A nanobody against a UPF0102 protein, edit by edit

Our starting design is a 120-residue nanobody, and it sits against a largely helical surface of the UPF0102 protein DES45_104417 from Hyphomicrobiales. The structures and binding changes we will discuss all come from computation, and none has been observed in an experiment.

Here is the target: MRNALERRRATFLRGLGAERVALLFLLMKGYRPLARRYAAAGGEIDLIVMRGDTIAFVEVKARGLMDDALAAITPAKRRRFSRAARAWLSRHPWAATKTWRADAVFVAPRRWPRHLPAAFELEMS

And here is the starting binder: QVQLQESGGGLVQPGGSLRLSCAASGSISSILGMGWYRQAPGKQREQVATIFFDGSTDYADSVKGRFTISRDNAKNTVYLQMNSLKPEDTAVYYCNAFVLRSSDDILQSWGQGTQVTVSS

Backbone model:
């Protein structure tokens, strides 16, 4: 059965917001943060992180079911998200040579986070 | 405080195998995840493999299918089984732990490193 360690970890994670849980998970995978809650051009990106040659623009979804969370990343949301990503890239010329990716991180109560790389295509036009 | 001690490095021929060990001691109840990073001369330290407290794992693309991270909770030890080694795997390998502090901050704790050399 669970021990005090498992209870402490579960309590800690419940006390964090979904974005902080997502960031922690990505940090443990070797990503480093570039921005949080970046808003520009009428869109918003929850996290911008980098690992190796990849910059990931991350949408954090706090839903109970993954199918519902995926459906919530609508075409309109993708367009707004992509506008913000382009705005961020325009302000960071060094990033032009990196691989750009739109990721999702799913956070649900009492479940370990799930990271979906390349959850949708960035609209760069 | 968490202390990490690596072992198992050495010299091996291309195609060979090694198993690294990382024993954790101290405030181990605060560990959220453990993993391995490596640093070759003149290069930045890069993530190799991570194992989370729920047992799930993540690997760098360059080692997928060749390296396996695992954990023995009874010994508070994490292992990295490295198979099909290539000269490009030559580096100092560091054990790493993500440790929860009482202030809701996360610290990284690092071992001293163990040399892995893949050469004919």
């Amino acid at each position: 059965m669970r021990n005090a360690l498992e209870r402490r970890r579960a309590t800690f994670l419940r006390g964090l917001g979904a974005e902080r849980v997502a960031l922690l998970f990505l940090l443990m995978k070797g990503y480093r943060p570039l921005a949080r809650r970046y808003a520009a051009a009428g869109g918003e990106i929850d996290l911008i992180v980098m690992r190796g040659d990849t910059i990931a623009f991350v949408e954090v979804k706090a839903r109970g079911l993954m199918d519902d969370a995926l459906a919530a990343i609508t075409p309109a949301k993708r367009r707004r998200f992509s506008r913000a990503a382009r705005a961020w890239l325009s302000r960071h010329p060094w990033a032009a040579t990196k691989t750009w990716r739109a990721d999702a991180v799913f956070v649900a109560p009492r479940r370990w986070p799930r990271h979906l790389p390349a959850a949708f295509e960035l609209e760069m036009s | 405080q968490v202390q990490l001690q690596e072992s198992g490095g050495g010299l091996v021929q291309p195609g060979g195998s090694l198993r690294l060990s990382c024993a954790a001691s101290g405030s181990i109840s605060s560990i959220l995840g453990m993993g391995w990073y490596r640093q070759a001369p003149g290069k930045q330290r890069e993530q190799v493999a991570t194992i989370f407290f729920d047992g799930s794992t993540d690997y760098a693309d360059s080692v997928k299918g060749r390296f396996t991270i695992s954990r023995d909770n009874a010994k508070n030890t994490v292992y990295l089984q490295m198979n099909s080694l290539k000269p490009e795997d030559t580096a100092v390998y560091y054990c790493n732990a993500f440790v929860l502090r009482s202030s809701d901050d996360i610290l990284q704790s690092w071992g001293q490193g163990t040399q892995v050399t893949v050469s004919s």

Numbering runs sequentially along each chain, with no antibody scheme. In the binder's CDR1, I31 hydrogen-bonds through its backbone to target R9, and L32 lies against target R9 and L24. In CDR2, F52, F53 and D54 gather around target W112, T50 hydrogen-bonds to the backbone of target M28, and D58 pairs with target K29 and R51. Framework Q47 reaches those same two target residues. CDR3 brings F98, L100, D104 and I106 onto the target's F12, L24, L27 and M28.

Every edit is to the binder, and each design is compared with the best one so far, which I will call the template.

We begin with D58F, and modelling it suggests much poorer binding to the target. In the template, this CDR2 aspartate forms salt bridges with the target's K29 and R51. The variant has no reliable pose, so we cannot see its contacts. But phenylalanine cannot pair with a positive charge, and that is a plausible cause. We keep the starting design.

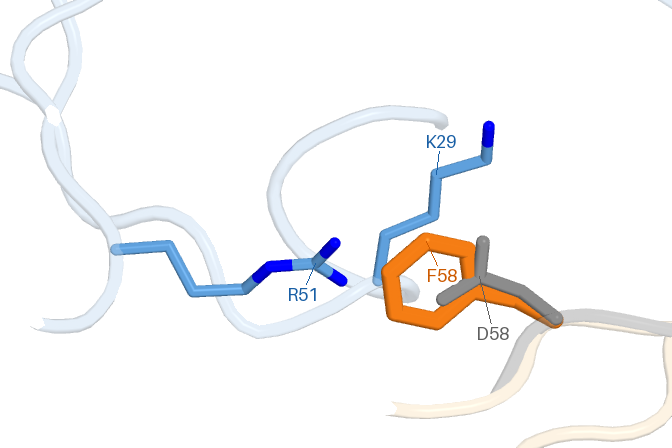
D58F laid onto the template's pose beside target K29 and R51, with the old side chain gray, the new one orange and target residues blue. Throughout, dashed lines are the polar contacts of just the one model drawn; the description keeps to bonds found in a majority of the models.

With F53Y, the binder's predicted hold on the target is about unchanged. The CDR2 phenylalanine rests against target R9 and W112, while the tyrosine keeps W112 and exchanges R9 for E6. The ring survives, and the added hydroxyl seems to bring no net benefit. The template stays.

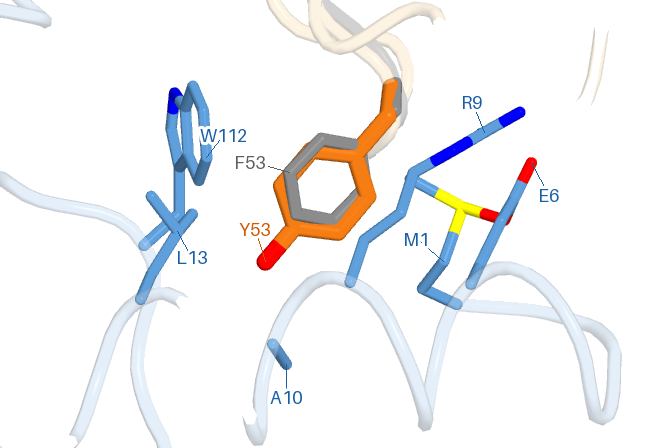
F53Y with target E6, R9 and W112 among the surrounding residues.

Next is D58Y+D104G, and honestly, in the model this mutant looks like a big step backward. It removes the charge that pairs with target K29 and R51, along with a CDR3 aspartate that lies on target F12 and hydrogen-bonds through its backbone to target R20. No dependable pose emerges, and this design alone cannot divide the blame. Neither edit is kept.

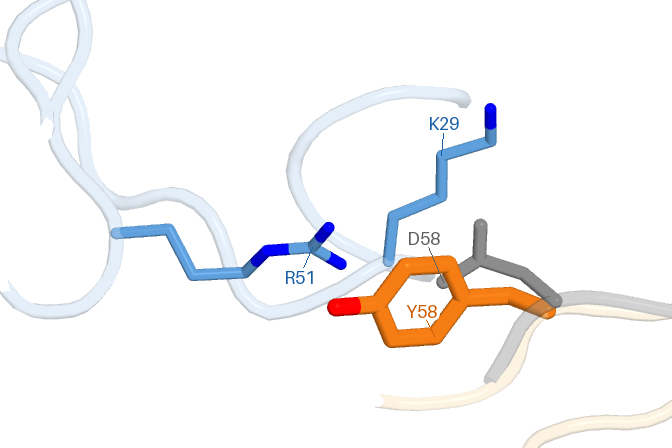
D58Y laid onto the template's pose near target K29 and R51.

With D58Y alone, the predicted affinity for the target falls sharply. Again the model cannot place the binder with confidence. So this edit is enough to do serious damage without D104G. Tyrosine can hydrogen-bond, but it is bulky and neutral, and apparently no substitute for a carboxylate facing a lysine and an arginine. D58 stays.

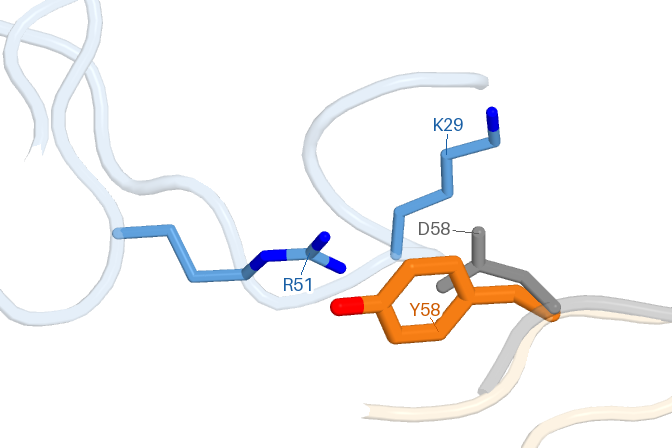
D58Y on its own, laid onto the template's pose by target K29 and R51.

The D54Y+I106T variant is predicted to bind less avidly than the template. In the template, CDR2's D54 lies against target W112, and CDR3's I106 against target F12 and L24. The edits add bulk at the first site and put a smaller, polar side chain on a greasy patch at the second. Either could cost something, but the pose is too uncertain to say which, and we keep neither.

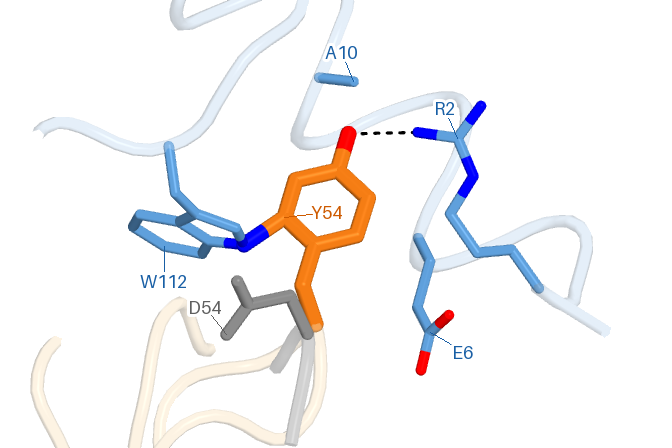
D54Y with target R2, E6, A10 and W112.

Modelling D54T+F98Y suggests poorer binding to the target. Position 54 loses its charge next to target W112, and CDR3's F98 gains a hydroxyl where it meets the nonpolar target residues L27 and M28. Here too there is no trustworthy pose, so the two effects remain tangled. The template is still the starting design.

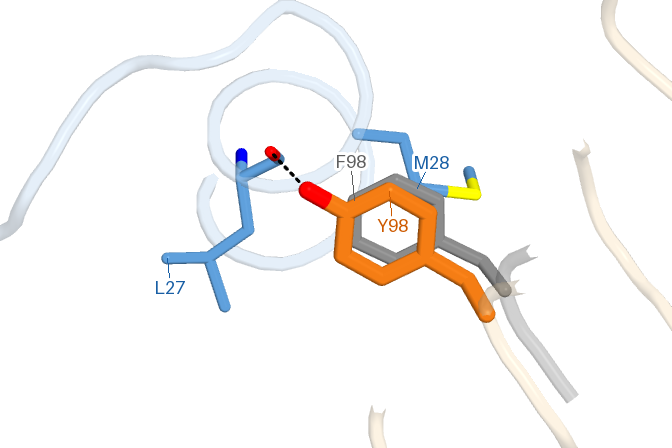
F98Y beside target L27 and M28.

With G33D, the modelled hold on the target loosens greatly. This CDR1 glycine only grazes target M28, and the variant finds no convincing pose. Light contact need not mean spare room. My inference is that aspartate pushes bulk and charge against the methionine, or disturbs a backbone shape that glycine allows. We keep G33.

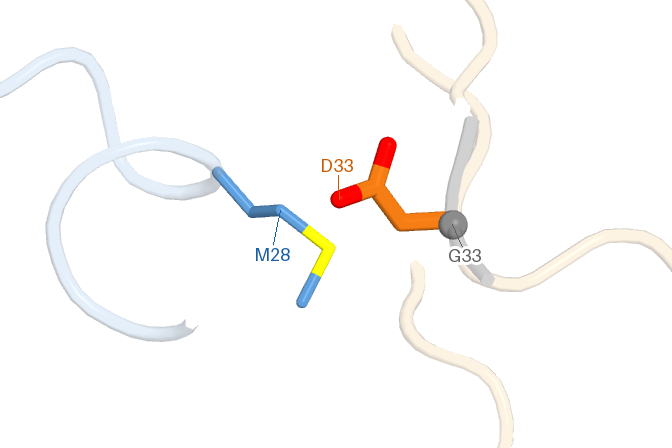
G33D laid onto the template's pose next to target M28.

Now take L100W+D105Q, both in CDR3. Honestly, this mutant looks like an improvement in predicted binding. Leucine at position 100 lies against target F12, and tryptophan does too, offering that ring a broader, aromatic surface. D105 has no lasting contact with the target, whereas glutamine just brushes F12. Better aromatic packing is a tempting explanation, but the edits arrive together and share the credit. This design becomes the template.

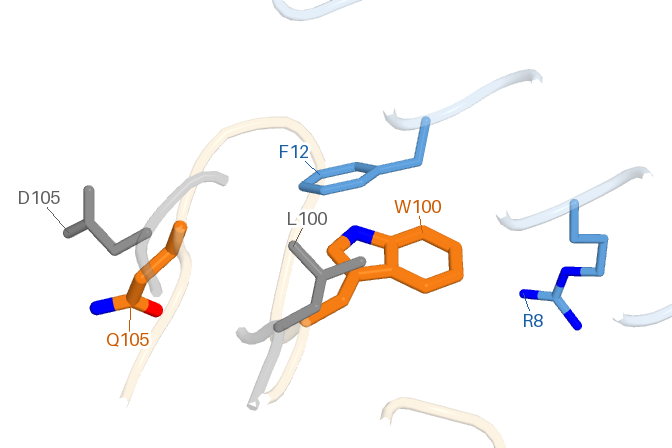
L100W and D105Q with target R8 and F12.

With W100Y, the computed affinity for the target rises. Tryptophan contacts target F12, while tyrosine keeps that contact and adds target R9, one helical turn away. An aromatic ring can lie well along an arginine side chain, and tyrosine's shape seems to let it serve both neighbors. Since this is a single edit, the gain belongs to it. The template now carries Y100 and Q105.

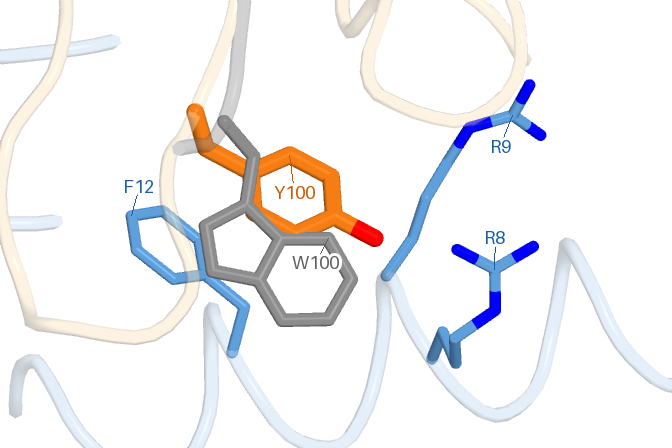
W100Y with target R8, R9 and F12.

The S56T+D104G variant is expected to bind more avidly than the template. At CDR2 position 56, serine and threonine both just skim target W112. D104, which in this template forms a salt bridge with target R20, gives way to a glycine that lightly touches target F12. These contacts do not explain the gain. Glycine might let CDR3 settle differently, but neither edit is isolated. Both go into the template, and we learn that this particular salt bridge can be spared.

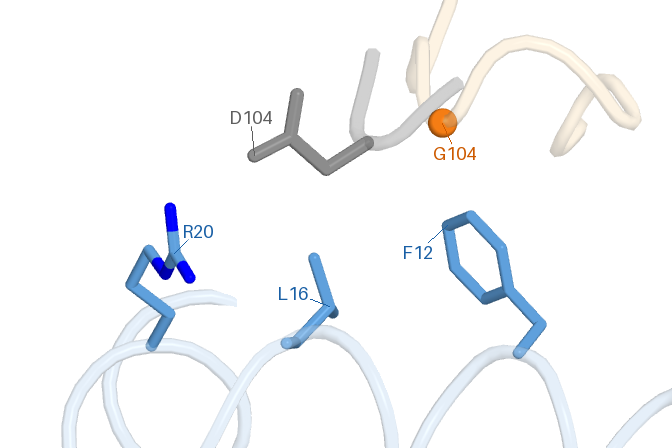
D104G with target F12, L16 and R20.

Modelling F53Y+Y100L suggests far poorer binding to the target. At position 53, tyrosine keeps target R9 and W112 and adds L5. At position 100, leucine keeps target F12 but loses R9. Because F53Y was neutral in the starting design, suspicion falls on the leucine, although the pair cannot prove it. The template is unchanged.

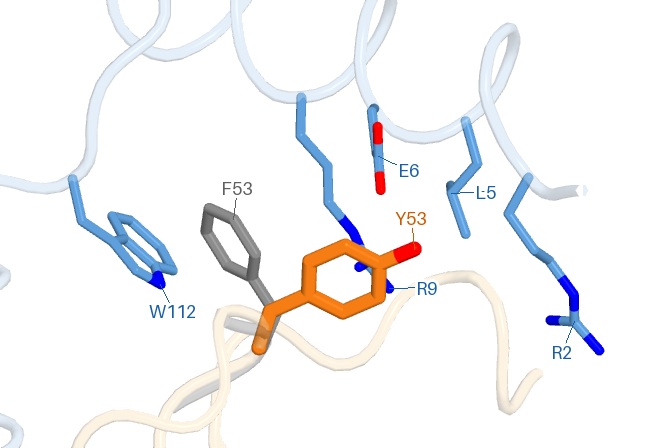
F53Y among target R2, L5, E6, R9 and W112.

With F98Y, the predicted hold on the target loosens a great deal. In this template the phenylalanine nestles against target L24, L27 and M28. Tyrosine keeps L27 and M28 and gains a hydrogen bond to the backbone of L27, but loses L24. Perhaps accommodating the hydroxyl draws the ring out of its hydrophobic seat. A new hydrogen bond does not guarantee a better design, and F98 stays.

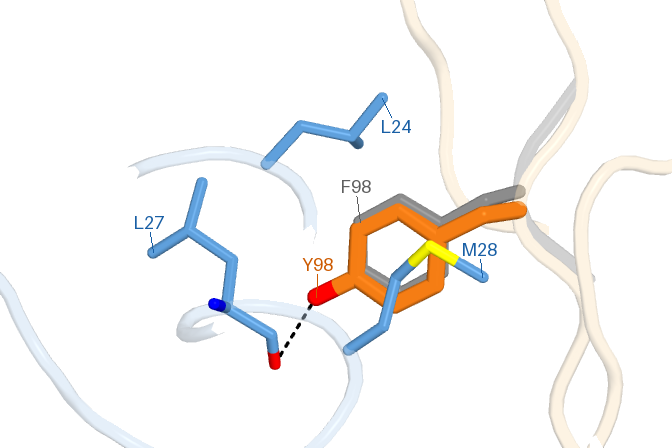
F98Y against target L24, L27 and M28.

We return to D58F, now on the current template, and honestly, the prediction looks like a major step backward. This time we have a pose to inspect. The phenylalanine lies against target F25, M28 and K29, but the salt bridges to K29 and R51 are gone, and the binder shifts. Its F52 trades target F25 and K29 for L24, and its L32 leaves target M28. New contacts from binder Q47 and T56 evidently do not compensate. I read D58 as an anchor that helps set the pose, and we keep it.

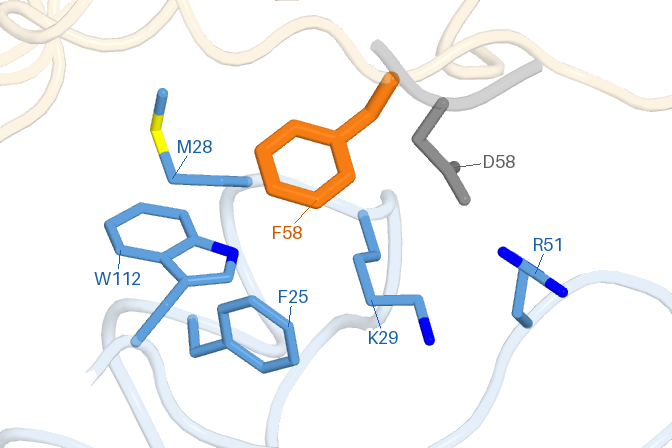
D58F with target F25, M28, K29, R51 and W112.

With Y100L alone, the predicted affinity drops steeply. Leucine still reaches target F12, but the contact with target R9 disappears. This edit is therefore sufficient for a large loss without F53Y. It also fits the whole series at position 100, where leucine and tryptophan engage F12 and the favored tyrosine engages R9 as well. Y100 remains.

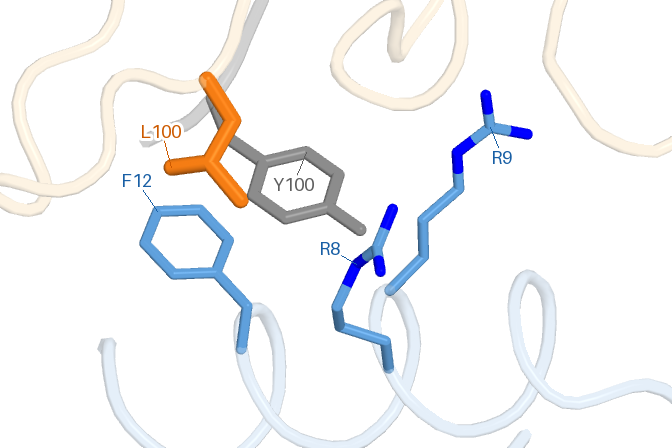
Y100L with target R8, R9 and F12.

The G33S variant is predicted to bind far less avidly than the template. Serine presses on target M28 where glycine only grazed it. Elsewhere, binder F53 picks up target E6, while binder Y100 loses target R9. Even a small, uncharged side chain seems to upset the neighboring loops, which suggests that aspartate's trouble here went beyond charge. The glycine stays.

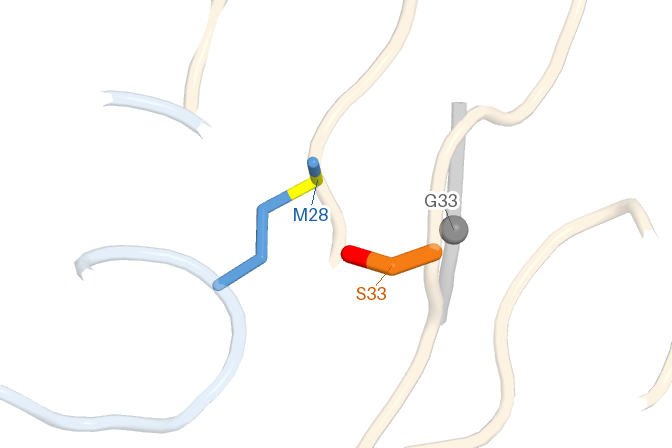
G33S next to target M28.

Modelling L32F+F53Y suggests much poorer binding to the target. In this template, CDR1's L32 touches target R9 and M28. Phenylalanine keeps both and spreads onto target F12, L13, L24 and W112. Y53 adds target L13 to R9 and W112, and binder T50 gains packing against target M28. Yet binder Y100 loses target R9 again. The larger ring at position 32 may crowd the interface, though L32F is not tested alone. Despite all the added contact, neither edit is kept.

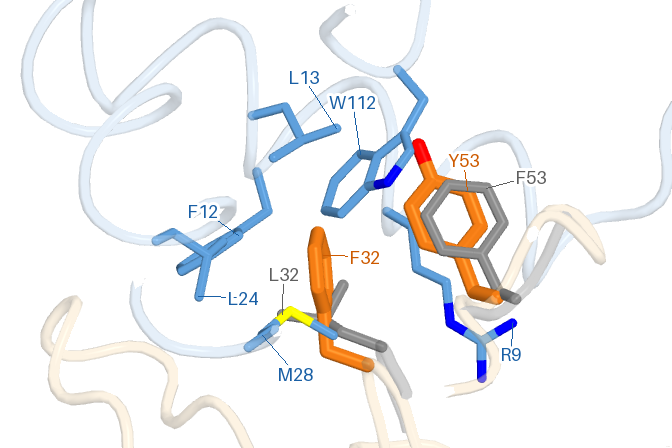
L32F and F53Y with target R9, F12, L13, L24, M28 and W112.

With F53Y+D58F, the computed hold on the target loosens markedly. Y53 keeps target R9 but trades W112 for L13. F58 again settles on target F25, M28 and K29 without the salt bridges, and the pose moves. Binder F52 loses target F25 and K29, and binder L32 goes from target M28 to F12. D58F produced a large loss by itself, so it is the likely cause here too. The template stands.

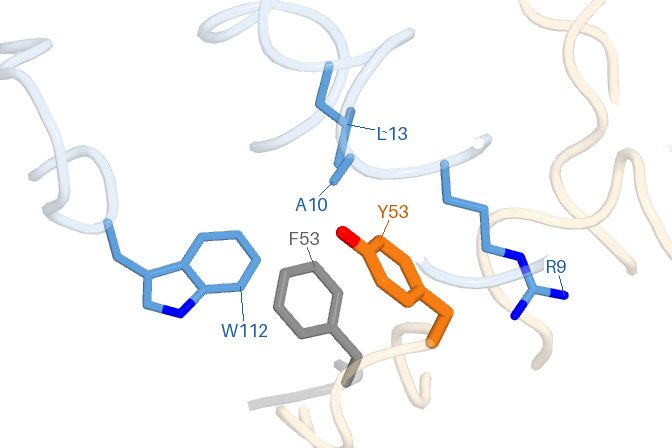
F53Y with target R9, A10, L13 and W112.

The best design overall is that template, S56T+L100Y+D104G+D105Q relative to the start. It is predicted to bind far better than the starting design, and its modelled interface carries moderate confidence.

Here is its sequence: QVQLQESGGGLVQPGGSLRLSCAASGSISSILGMGWYRQAPGKQREQVATIFFDGTTDYADSVKGRFTISRDNAKNTVYLQMNSLKPEDTAVYYCNAFVYRSSGQILQSWGQGTQVTVSS

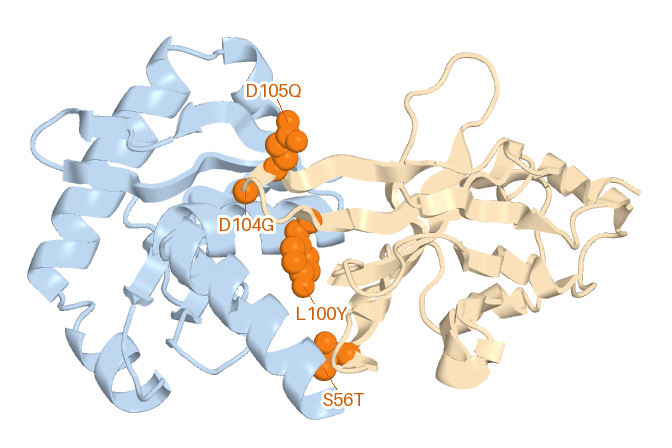
The whole final complex, with the target pale blue, the binder pale orange and the side chains that differ from the start as orange spheres.

So what does this target want from a binder? The predictions favor a negative charge at binder position 58, facing target K29 and R51, and a tyrosine at position 100, spanning target R9 and F12. They favor phenylalanine at position 98 on the hydrophobic patch of target L24, L27 and M28, and glycine at position 33 beside target M28.

Around these, the best design keeps binder F52, F53 and D54 against target W112, L32 on target R9 and M28, I106 on target F12 and L24, and the hydrogen bond from T50 to the target backbone. Those positions are less well tested, though position 53 accepted tyrosine in the starting design. T56, G104 and Q105 came in through paired edits, so their individual worth is unknown.

The predictions argue against an aromatic ring at position 58, a hydroxyl on the ring at 98, leucine at 100, even a small side chain at 33 and, more tentatively, extra bulk at 32. Above all, they favor preserving the charge pairs at D58 and the fit of Y100 over simply adding contacts.